The target surface that this binder covers is made mostly of loops, together with a short stretch of strand and a little helix, and it mixes aromatic side chains with acidic ones. It belongs to a bacterial DUF4304 domain-containing protein, and the sequence shown may be just one domain of that protein. The binder is a nanobody (VHH), with three variable loops, CDR1 to CDR3, on a supporting framework. Every structure and change in binding described here is a computer prediction, not an observation.

Target sequence: MSPKLAIPPEVRAEVERKIAEFNRKHLRGRAAYTARFRGRYVYVGREVAYDSPAPIFRLTYNGAMDNWDFAIYKYTSERYDPDEWFFPGAGKVDGTVEGALQAGLMAYPI

Starting nanobody: QVQLVESGGGLVQAEGSLRLSCLVSGDIFSFVPVGWYRQAPGKQREFVARIASNGYTSYADSVRGRFTISKDNSKKTLYLQMGSLQPEDTAVYYCRLGWGDRYWGQGTQVTVSS

Backbone model:
């Protein structure tokens, strides 16, 4: 793990492709995941209709597409909590973007 | 409360093998990812391997093909089978539950002599 890894443009593009594919296959117009990139973090939110995206989870880049760290967003504390594992869908988190998207959908259903 | 205890470290000659174990107290073991990290003297802690609750495994490039992560949910034990060991694998090896900073073991020393 490199403590100074910013997300490279090609990794950003791959994350965006995976999100777009998930939106098409699994959300199908009912909602859409969106991503915001800051440093080595990806902040993943979900929007329904014209509302601003609600935060769902954060990913932390560690140099590979199968080694992302994960933190669920907790509305009670208004923060991302990487030590929170007692939520529906925690078992889907496997270091991949796809696993995280599944976890987020189970934790915060549409 | 969750505790993680590593064992199986020691001194081994290059090209040798070791198996590390990490005993995790708590039922959460079966439902979250668990993994191994290592820290050599003067270096930052680095990722070694992770196994998710669904069985998906991930490895650092430096150990892929030589190390195998596995777990036994009934024994709440995480394993790392280390083969073809080289002096650069010398480090303290830590087990980690999840992706936060709260749940780490105290570490077990692995020393590979040339």
């Amino acid at each position: 793990m490199s403590p100074k890894l910013a997300i490279p443009p090609e990794v950003r593009a791959e994350v965006e492709r995976k999100i777009a594919e998930f939106n098409r296959k699994h959300l199908r117009g009912r909602a859409a995941y969106t991503a915001r990139f800051r440093g080595r973090y990806v902040y993943v939110g979900r929007e329904v209709a014209y509302d601003s995206p609600a935060p769902i989870f954060r990913l932390t880049y560690n140099g590979a597409m199968d080694n992302w760290d994960f933190a669920i967003y907790k509305y009670t504390s208004e923060r991302y909590d990487p030590d929170e594992w007692f939520f529906p869908g925690a078992g889907k988190v496997d270091g991949t973007v796809e696993g995280a998207l599944q976890a987020g959908l189970m934790a915060y259903p549409i | 409360q969750v505790q993680l205890v590593e064992s199986g470290g020691g001194l081994v000659q290059a090209e040798g093998s070791l198996r590390l174990s990490c005993l995790v107290s708590g039922d959460i073991f079966s439902f979250v990812p668990v993994g191994w990290y290592r820290q050599a003297p003067g270096k930052q802690r680095e990722f070694v391997a992770r196994i998710a609750s669904n069985g998906y495994t991930s490895y650092a490039d430096s150990v892929r093909g030589r190390f195998t992560i596995s777990k036994d949910n009934s024994k709440k034990t995480l394993y790392l089978q280390m083969g073809s060991l080289q002096p650069e694998d010398t480090a303290v090896y830590y087990c980690r539950l999840g992706w936060g900073d709260r749940y780490w073991g105290q570490g077990t020393q692995v020393t590979v002599s040339s």

Residues are numbered sequentially along each chain, without an antibody numbering scheme. Each step mutates the working design, meaning the best so far, and is judged against it. At the outset this is the starting nanobody, which cannot be placed on the target with confidence.

W99→F, in CDR3, likely makes the nanobody a tighter binder than the starting design. With tryptophan there is no dependable model of the complex, whereas F99 settles against target D69, F70, W85 and V93. Phenylalanine keeps a flat, hydrophobic ring but is smaller, which may let it fit among these residues more easily. F99 enters the working design.

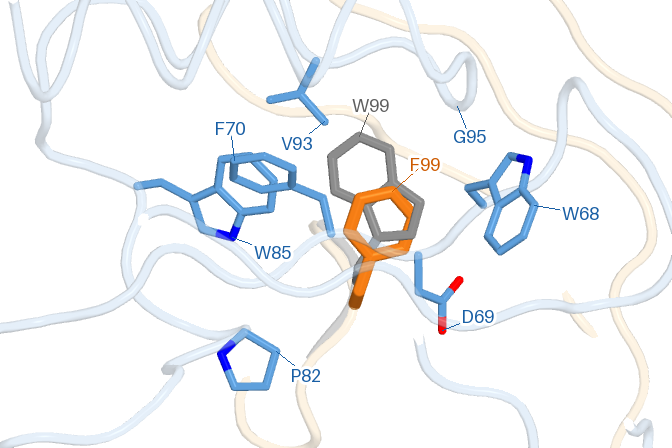
W99→F beside target D69, F70, W85 and V93, with the old side chain in gray, the new one in orange and target residues in blue. These views use one predicted model apiece and draw its polar contacts as dashes; a bond that most other predictions lack is treated as absent in the text.

After I28→L, in CDR1, the binder is predicted to hold the target more tightly. Both isomers lie against target W85 and F86, but leucine branches one carbon farther from the backbone and may meet the rings more comfortably. Elsewhere, the backbone of binder D101 gains a hydrogen bond to target D83, while binder Y56 loses its packing on target D94. The mutation is kept.

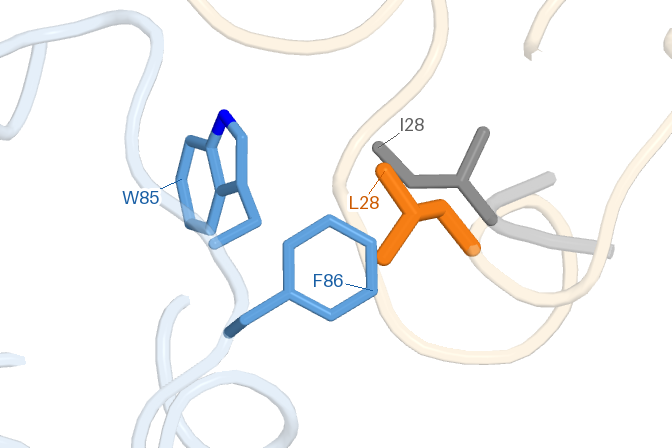
I28→L with target W85 and F86.

Consider P33→D, also in CDR1, which greatly worsens predicted binding. The proline rests on target W85 and V93, and with aspartate the binder has no reliable placement. A charged group is a poor partner for two nonpolar side chains, and the loop may also miss the rigidity of proline. P33 stays.

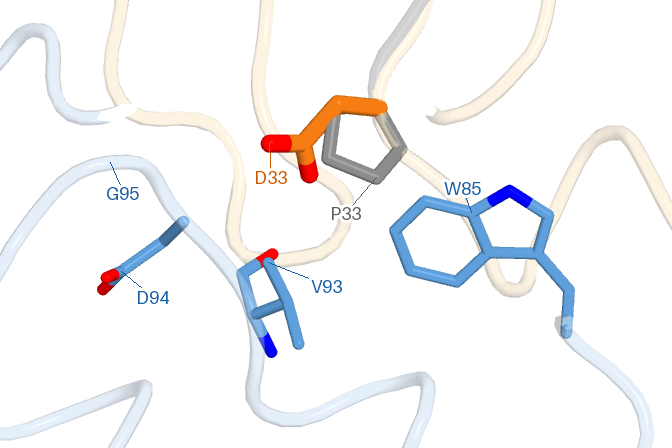
P33→D, laid onto the earlier design's pose, with target W85, V93, D94 and G95.

The computed outcome of F99→W, which returns tryptophan to CDR3, is a large loss. The packing of F99 on target D69, F70 and W85 gives way to a complex that cannot be modelled with confidence. This mirrors the first step and shows that L28 does not make up for the larger ring. The working design keeps F99.

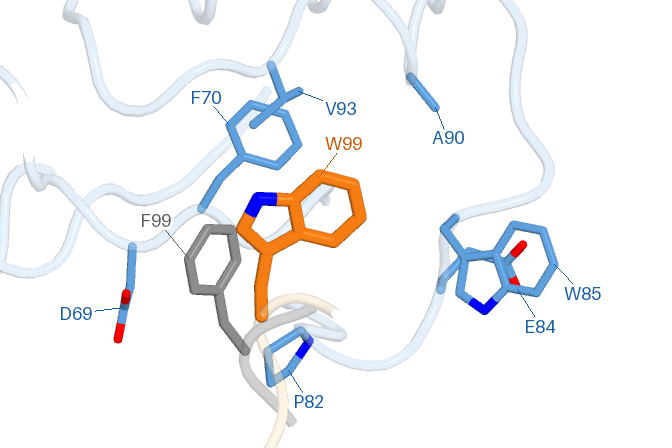
F99→W with target D69, F70, W85 and V93.

Once F31→I in CDR1 and S58→T in CDR2 are introduced together, the modelled interaction strengthens. F31 touches target A90 and G91, while the smaller I31 reaches only A90. T58 retains the serine's hydrogen bond to the backbone of target D66 and, with its extra methyl group, also packs against D66 and N67. Meanwhile, binder R50 loses its salt bridge to target D69. The added packing could be helpful, but the gain cannot be assigned to either mutation alone. Both are carried forward.

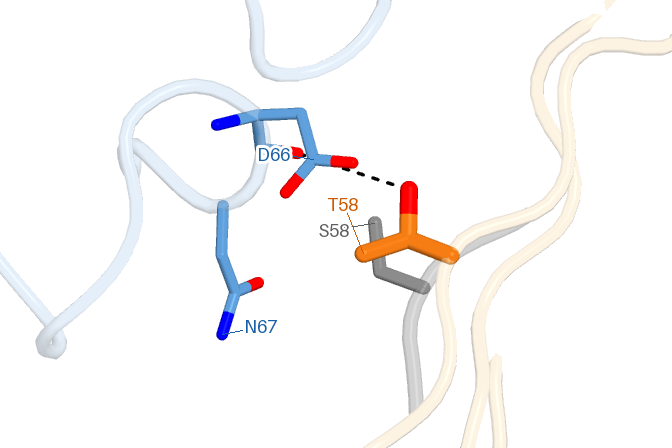
S58→T with target D66 and N67.

S53→G, in CDR2, likely yields a tighter binder than the working design. The serine forms a hydrogen bond to the backbone of target G91, and the glycine makes no lasting contact at all, so the contacts do not explain the gain. Perhaps glycine, which allows backbone angles that other residues resist, relaxes the loop. G53 joins the working design.

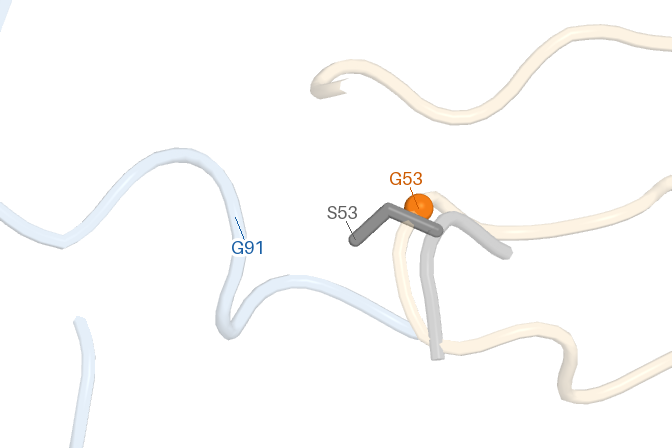
S53→G with target G91.

After G98→A, in CDR3, the binder is expected to hold on far more loosely. G98 only grazes target W85, yet one added methyl group leaves the binder without a dependable position. There may be no room for a side chain here, or the loop may need glycine's flexibility to present the neighbouring F99. The glycine is retained.

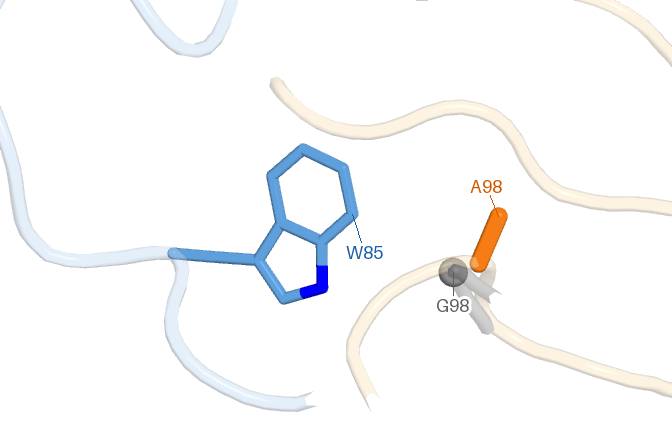
G98→A, laid onto the earlier design's pose, with target W85.

Next comes L97→T, at the base of CDR3, which sharply worsens predicted binding. L97 also makes only glancing contact with target W85, but the threonine variant cannot be placed confidently. So small a contact hardly accounts for the loss. Leucine may instead support the binder's own loops in a way that a shorter, polar residue cannot. L97 remains.

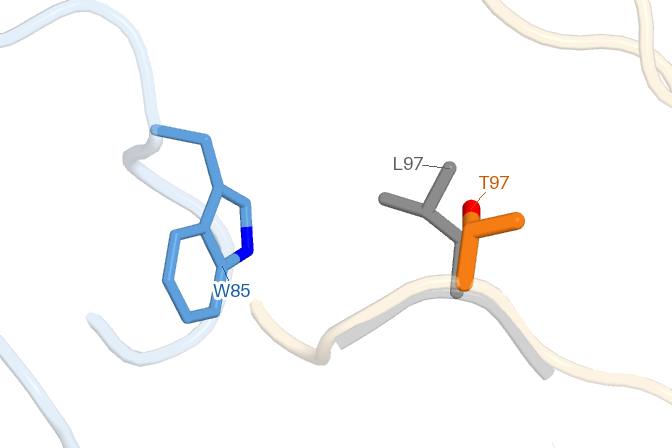
L97→T, laid onto the earlier design's pose, with target W85.

For L28→Y, in CDR1, the predicted result is a large loss of binding. Leucine lies against both W85 and F86 of the target, whereas tyrosine reaches only F86. Its long, rigid ring and polar hydroxyl seem poorly suited to nestling against both aromatic residues. The mutation is discarded.

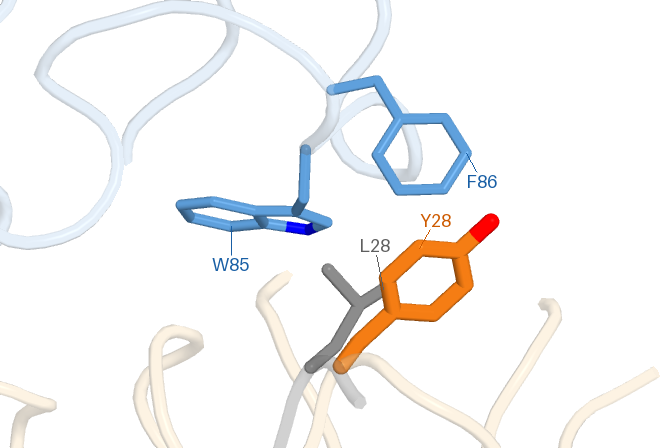
L28→Y with target W85 and F86.

With G100→Y in CDR3, the modelled interaction weakens severely. G100 makes a backbone-to-backbone hydrogen bond with target P82, and the tyrosine variant has no trustworthy binding geometry. Such a bond requires the two main chains to come close, an approach that a side chain could obstruct or distort. G100 stays in place.

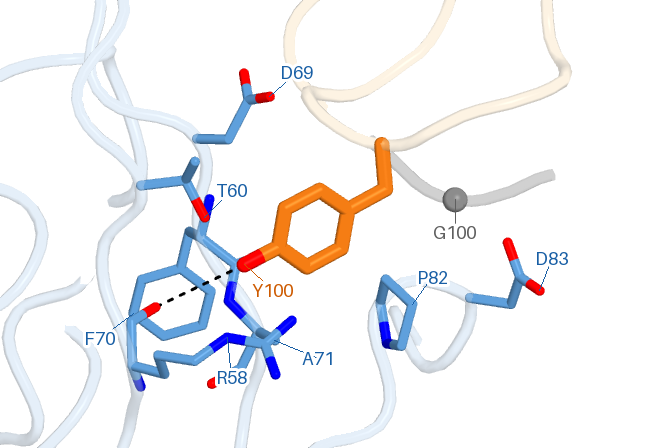
G100→Y with target D69, F70, P82 and D83.

V32→F, in CDR1, likely makes a much looser binder. Valine packs against target W85, while phenylalanine leaves the position of the binder uncertain. Both are hydrophobic, so size or shape is the probable difficulty: binder L28, P33 and F99 already surround the same tryptophan, and another ring may not fit. The working design keeps V32.

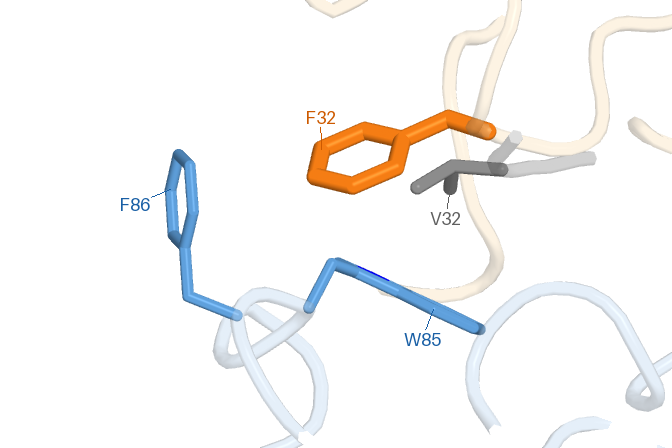
V32→F with target W85 and F86.

After N54→Y, in CDR2, the predicted hold on the target is far weaker. Tyrosine preserves the asparagine's hydrogen bond to target D94 and adds packing on that residue. Its neighbours shift, however: binder Y56 picks up target T96 but stops packing on D66, and binder T58 loses contact with target N67. The larger residue seems to gain its local contact at the expense of the rest of CDR2. N54 is retained.

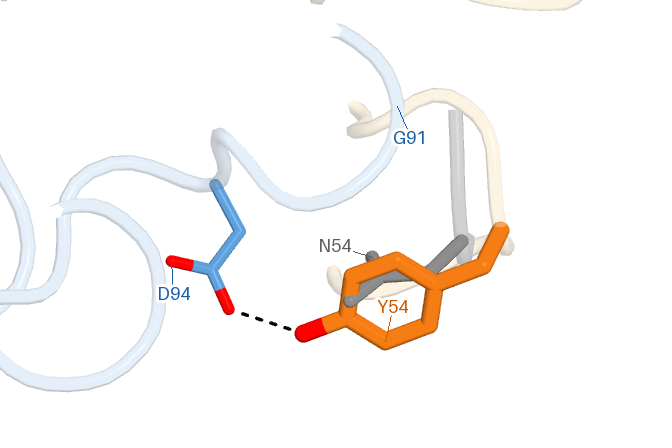
N54→Y with target G91 and D94.

Consider L28→F, which worsens computed binding, though less drastically than tyrosine does at this CDR1 position. Like leucine, phenylalanine touches both target W85 and F86, but the backbone hydrogen bond from binder D101 to target D83 disappears. A ring may reach the same partners while seating the binder slightly differently. Leucine stays.

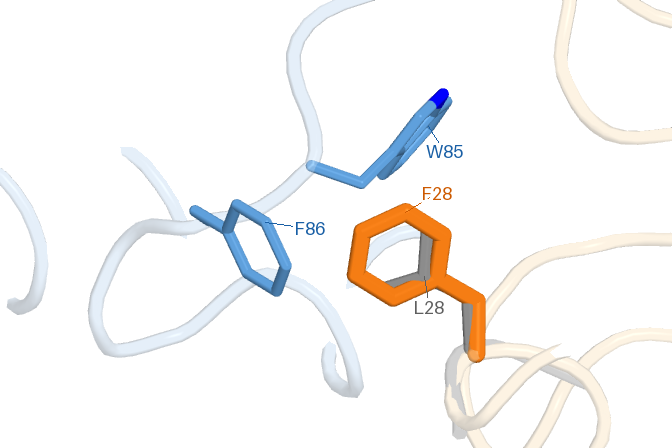
L28→F with target W85 and F86.

The predicted outcome of L28→V is a loss. Valine, one carbon shorter, makes no steady contact where leucine meets target W85 and F86, and the bond between binder D101 and target D83 is again lost. Taken with isoleucine and the two aromatic residues, this suggests that the site rewards both the reach and the branching of leucine. L28 remains in the working design.

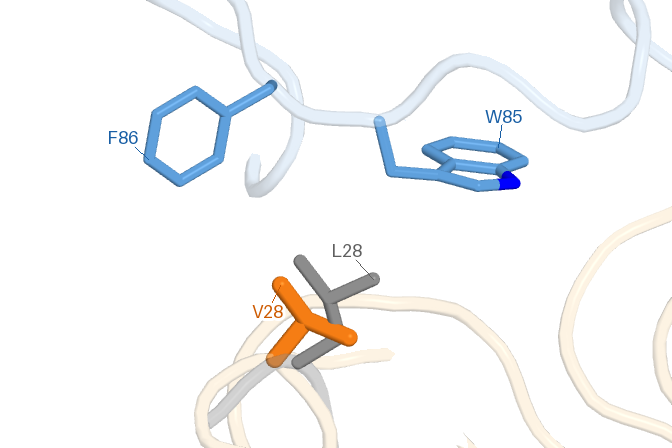
L28→V with target W85 and F86.

Once F99→V is introduced into CDR3, the computed interaction weakens greatly. Valine still touches target D69, F70 and W85, so the set of partners does not explain the drop. A small, branched side chain presumably fills less of the space between them than a flat ring does. The mutation is not kept.

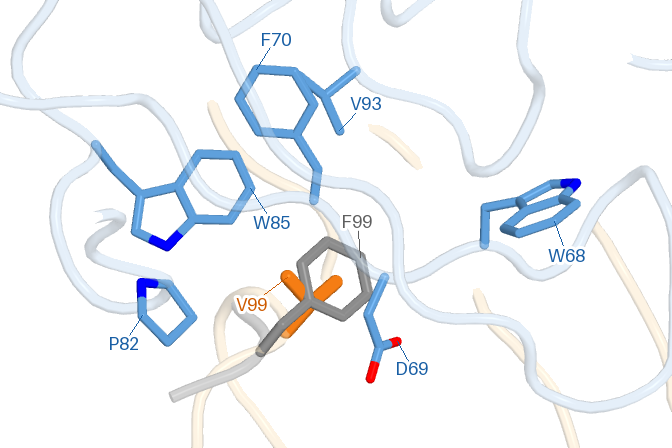
F99→V with target D69, F70 and W85.

F99→R likely leaves the binder much looser than the working design. Arginine could in principle pair with target D69, but the phenylalanine's packing on D69, F70 and W85 is replaced by no reliable arrangement at all. A nearby acid is apparently too little to accommodate a long, charged side chain in a largely aromatic setting. F99 stays.

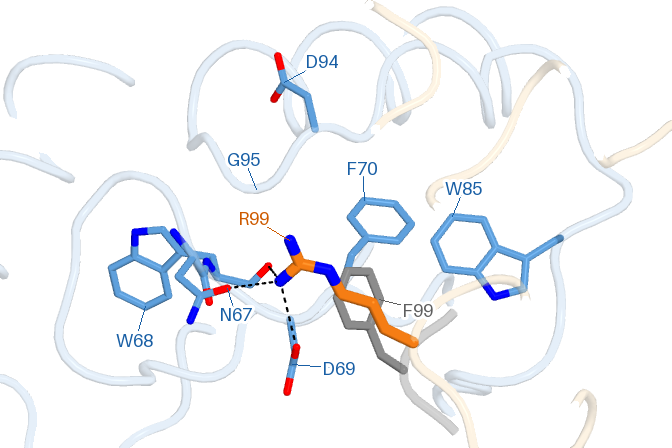
F99→R with target D69, F70 and W85.

After G98→S, in CDR3, the binder is predicted to grip the target far more loosely. The glycine's faint contact with target W85 gives way, as with alanine, to an uncertain placement. Since a small polar residue and a small nonpolar one fare alike, the obstacle is probably the presence of any side chain. G98 is kept.

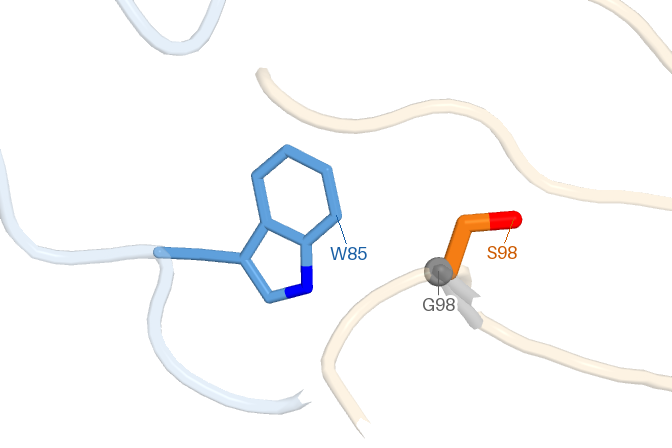
G98→S, laid onto the earlier design's pose, with target W85.

Now take F99→W in the present working design, which includes I31, G53 and T58: it greatly worsens predicted binding. This time the tryptophan can be placed. It packs on target D69, F70 and W85 as phenylalanine does, reaches V93 and G95 too, and forms a hydrogen bond to D69. These extra contacts do not explain the loss, although the larger ring may be accommodated only with strain. Phenylalanine remains.

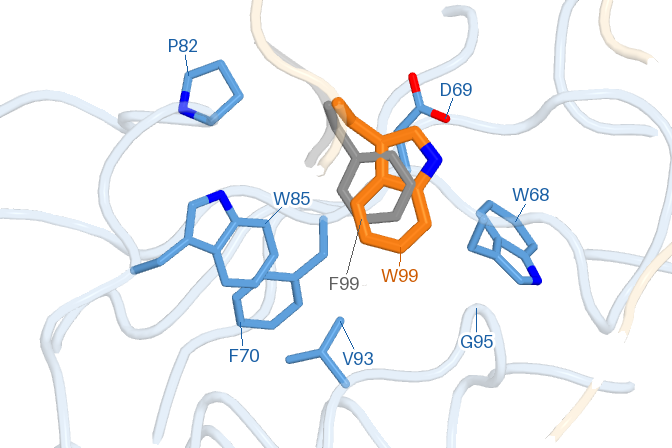
F99→W with target D69, F70, W85, V93 and G95.

The modelled outcome of G100→S, in CDR3, is a large loss. Serine packs on target P82 and forms a hydrogen bond to D83, and binder R102 gains a salt bridge to that same aspartate. In exchange, three backbone hydrogen bonds disappear: from binder position 100 to target P82, and from binder D101 and R102 to target D83. As with tyrosine, a side chain here seems to disturb the close approach of the loop, and the new contacts do not repay the cost. G100 is retained.

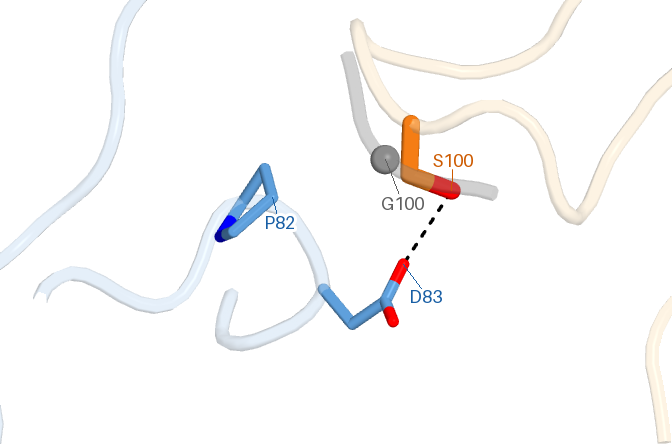
G100→S with target P82 and D83.

The best design overall is the one reached at the S53→G step, carrying I28→L, F31→I, S53→G, S58→T and W99→F. It is predicted to bind far better than the starting nanobody, and its interface is modelled with confidence.

Final nanobody: QVQLVESGGGLVQAEGSLRLSCLVSGDLFSIVPVGWYRQAPGKQREFVARIAGNGYTTYADSVRGRFTISKDNSKKTLYLQMGSLQPEDTAVYYCRLGFGDRYWGQGTQVTVSS

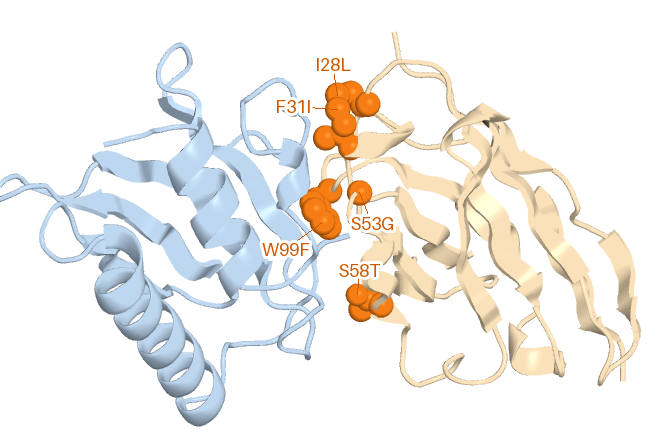
The whole final complex, with the target in pale blue, the binder in pale orange and side chains that differ from the start as orange spheres.

The predictions favor a binder that surrounds target W85 with closely fitted nonpolar side chains. Binder position 99 does best with phenylalanine, against target D69, F70 and W85, and position 28 with leucine, against W85 and F86. Compact V32 and P33 complete this cluster, and L97 is worth keeping despite its slight contact. Glycine is favored at binder positions 98 and 100, where it appears to let CDR3 lay its backbone along target P82 and D83.

CDR2 supplies a more polar edge. In the final model, binder N54 bonds to target D94, binder Y56 and T58 bond to target D66, and binder R50 bonds to target N67 and again forms its salt bridge with D69. Glycine is preferred to serine at position 53, while I31 and T58 are supported only as a pair. The predictions argue against charge at binder positions 33 and 99, added bulk at 28, 32, 54 and 99, shrinking 28 or 99 to valine, and side chains at 98 or 100. They also warn against accepting a new side-chain contact that costs the backbone hydrogen bonds of CDR3.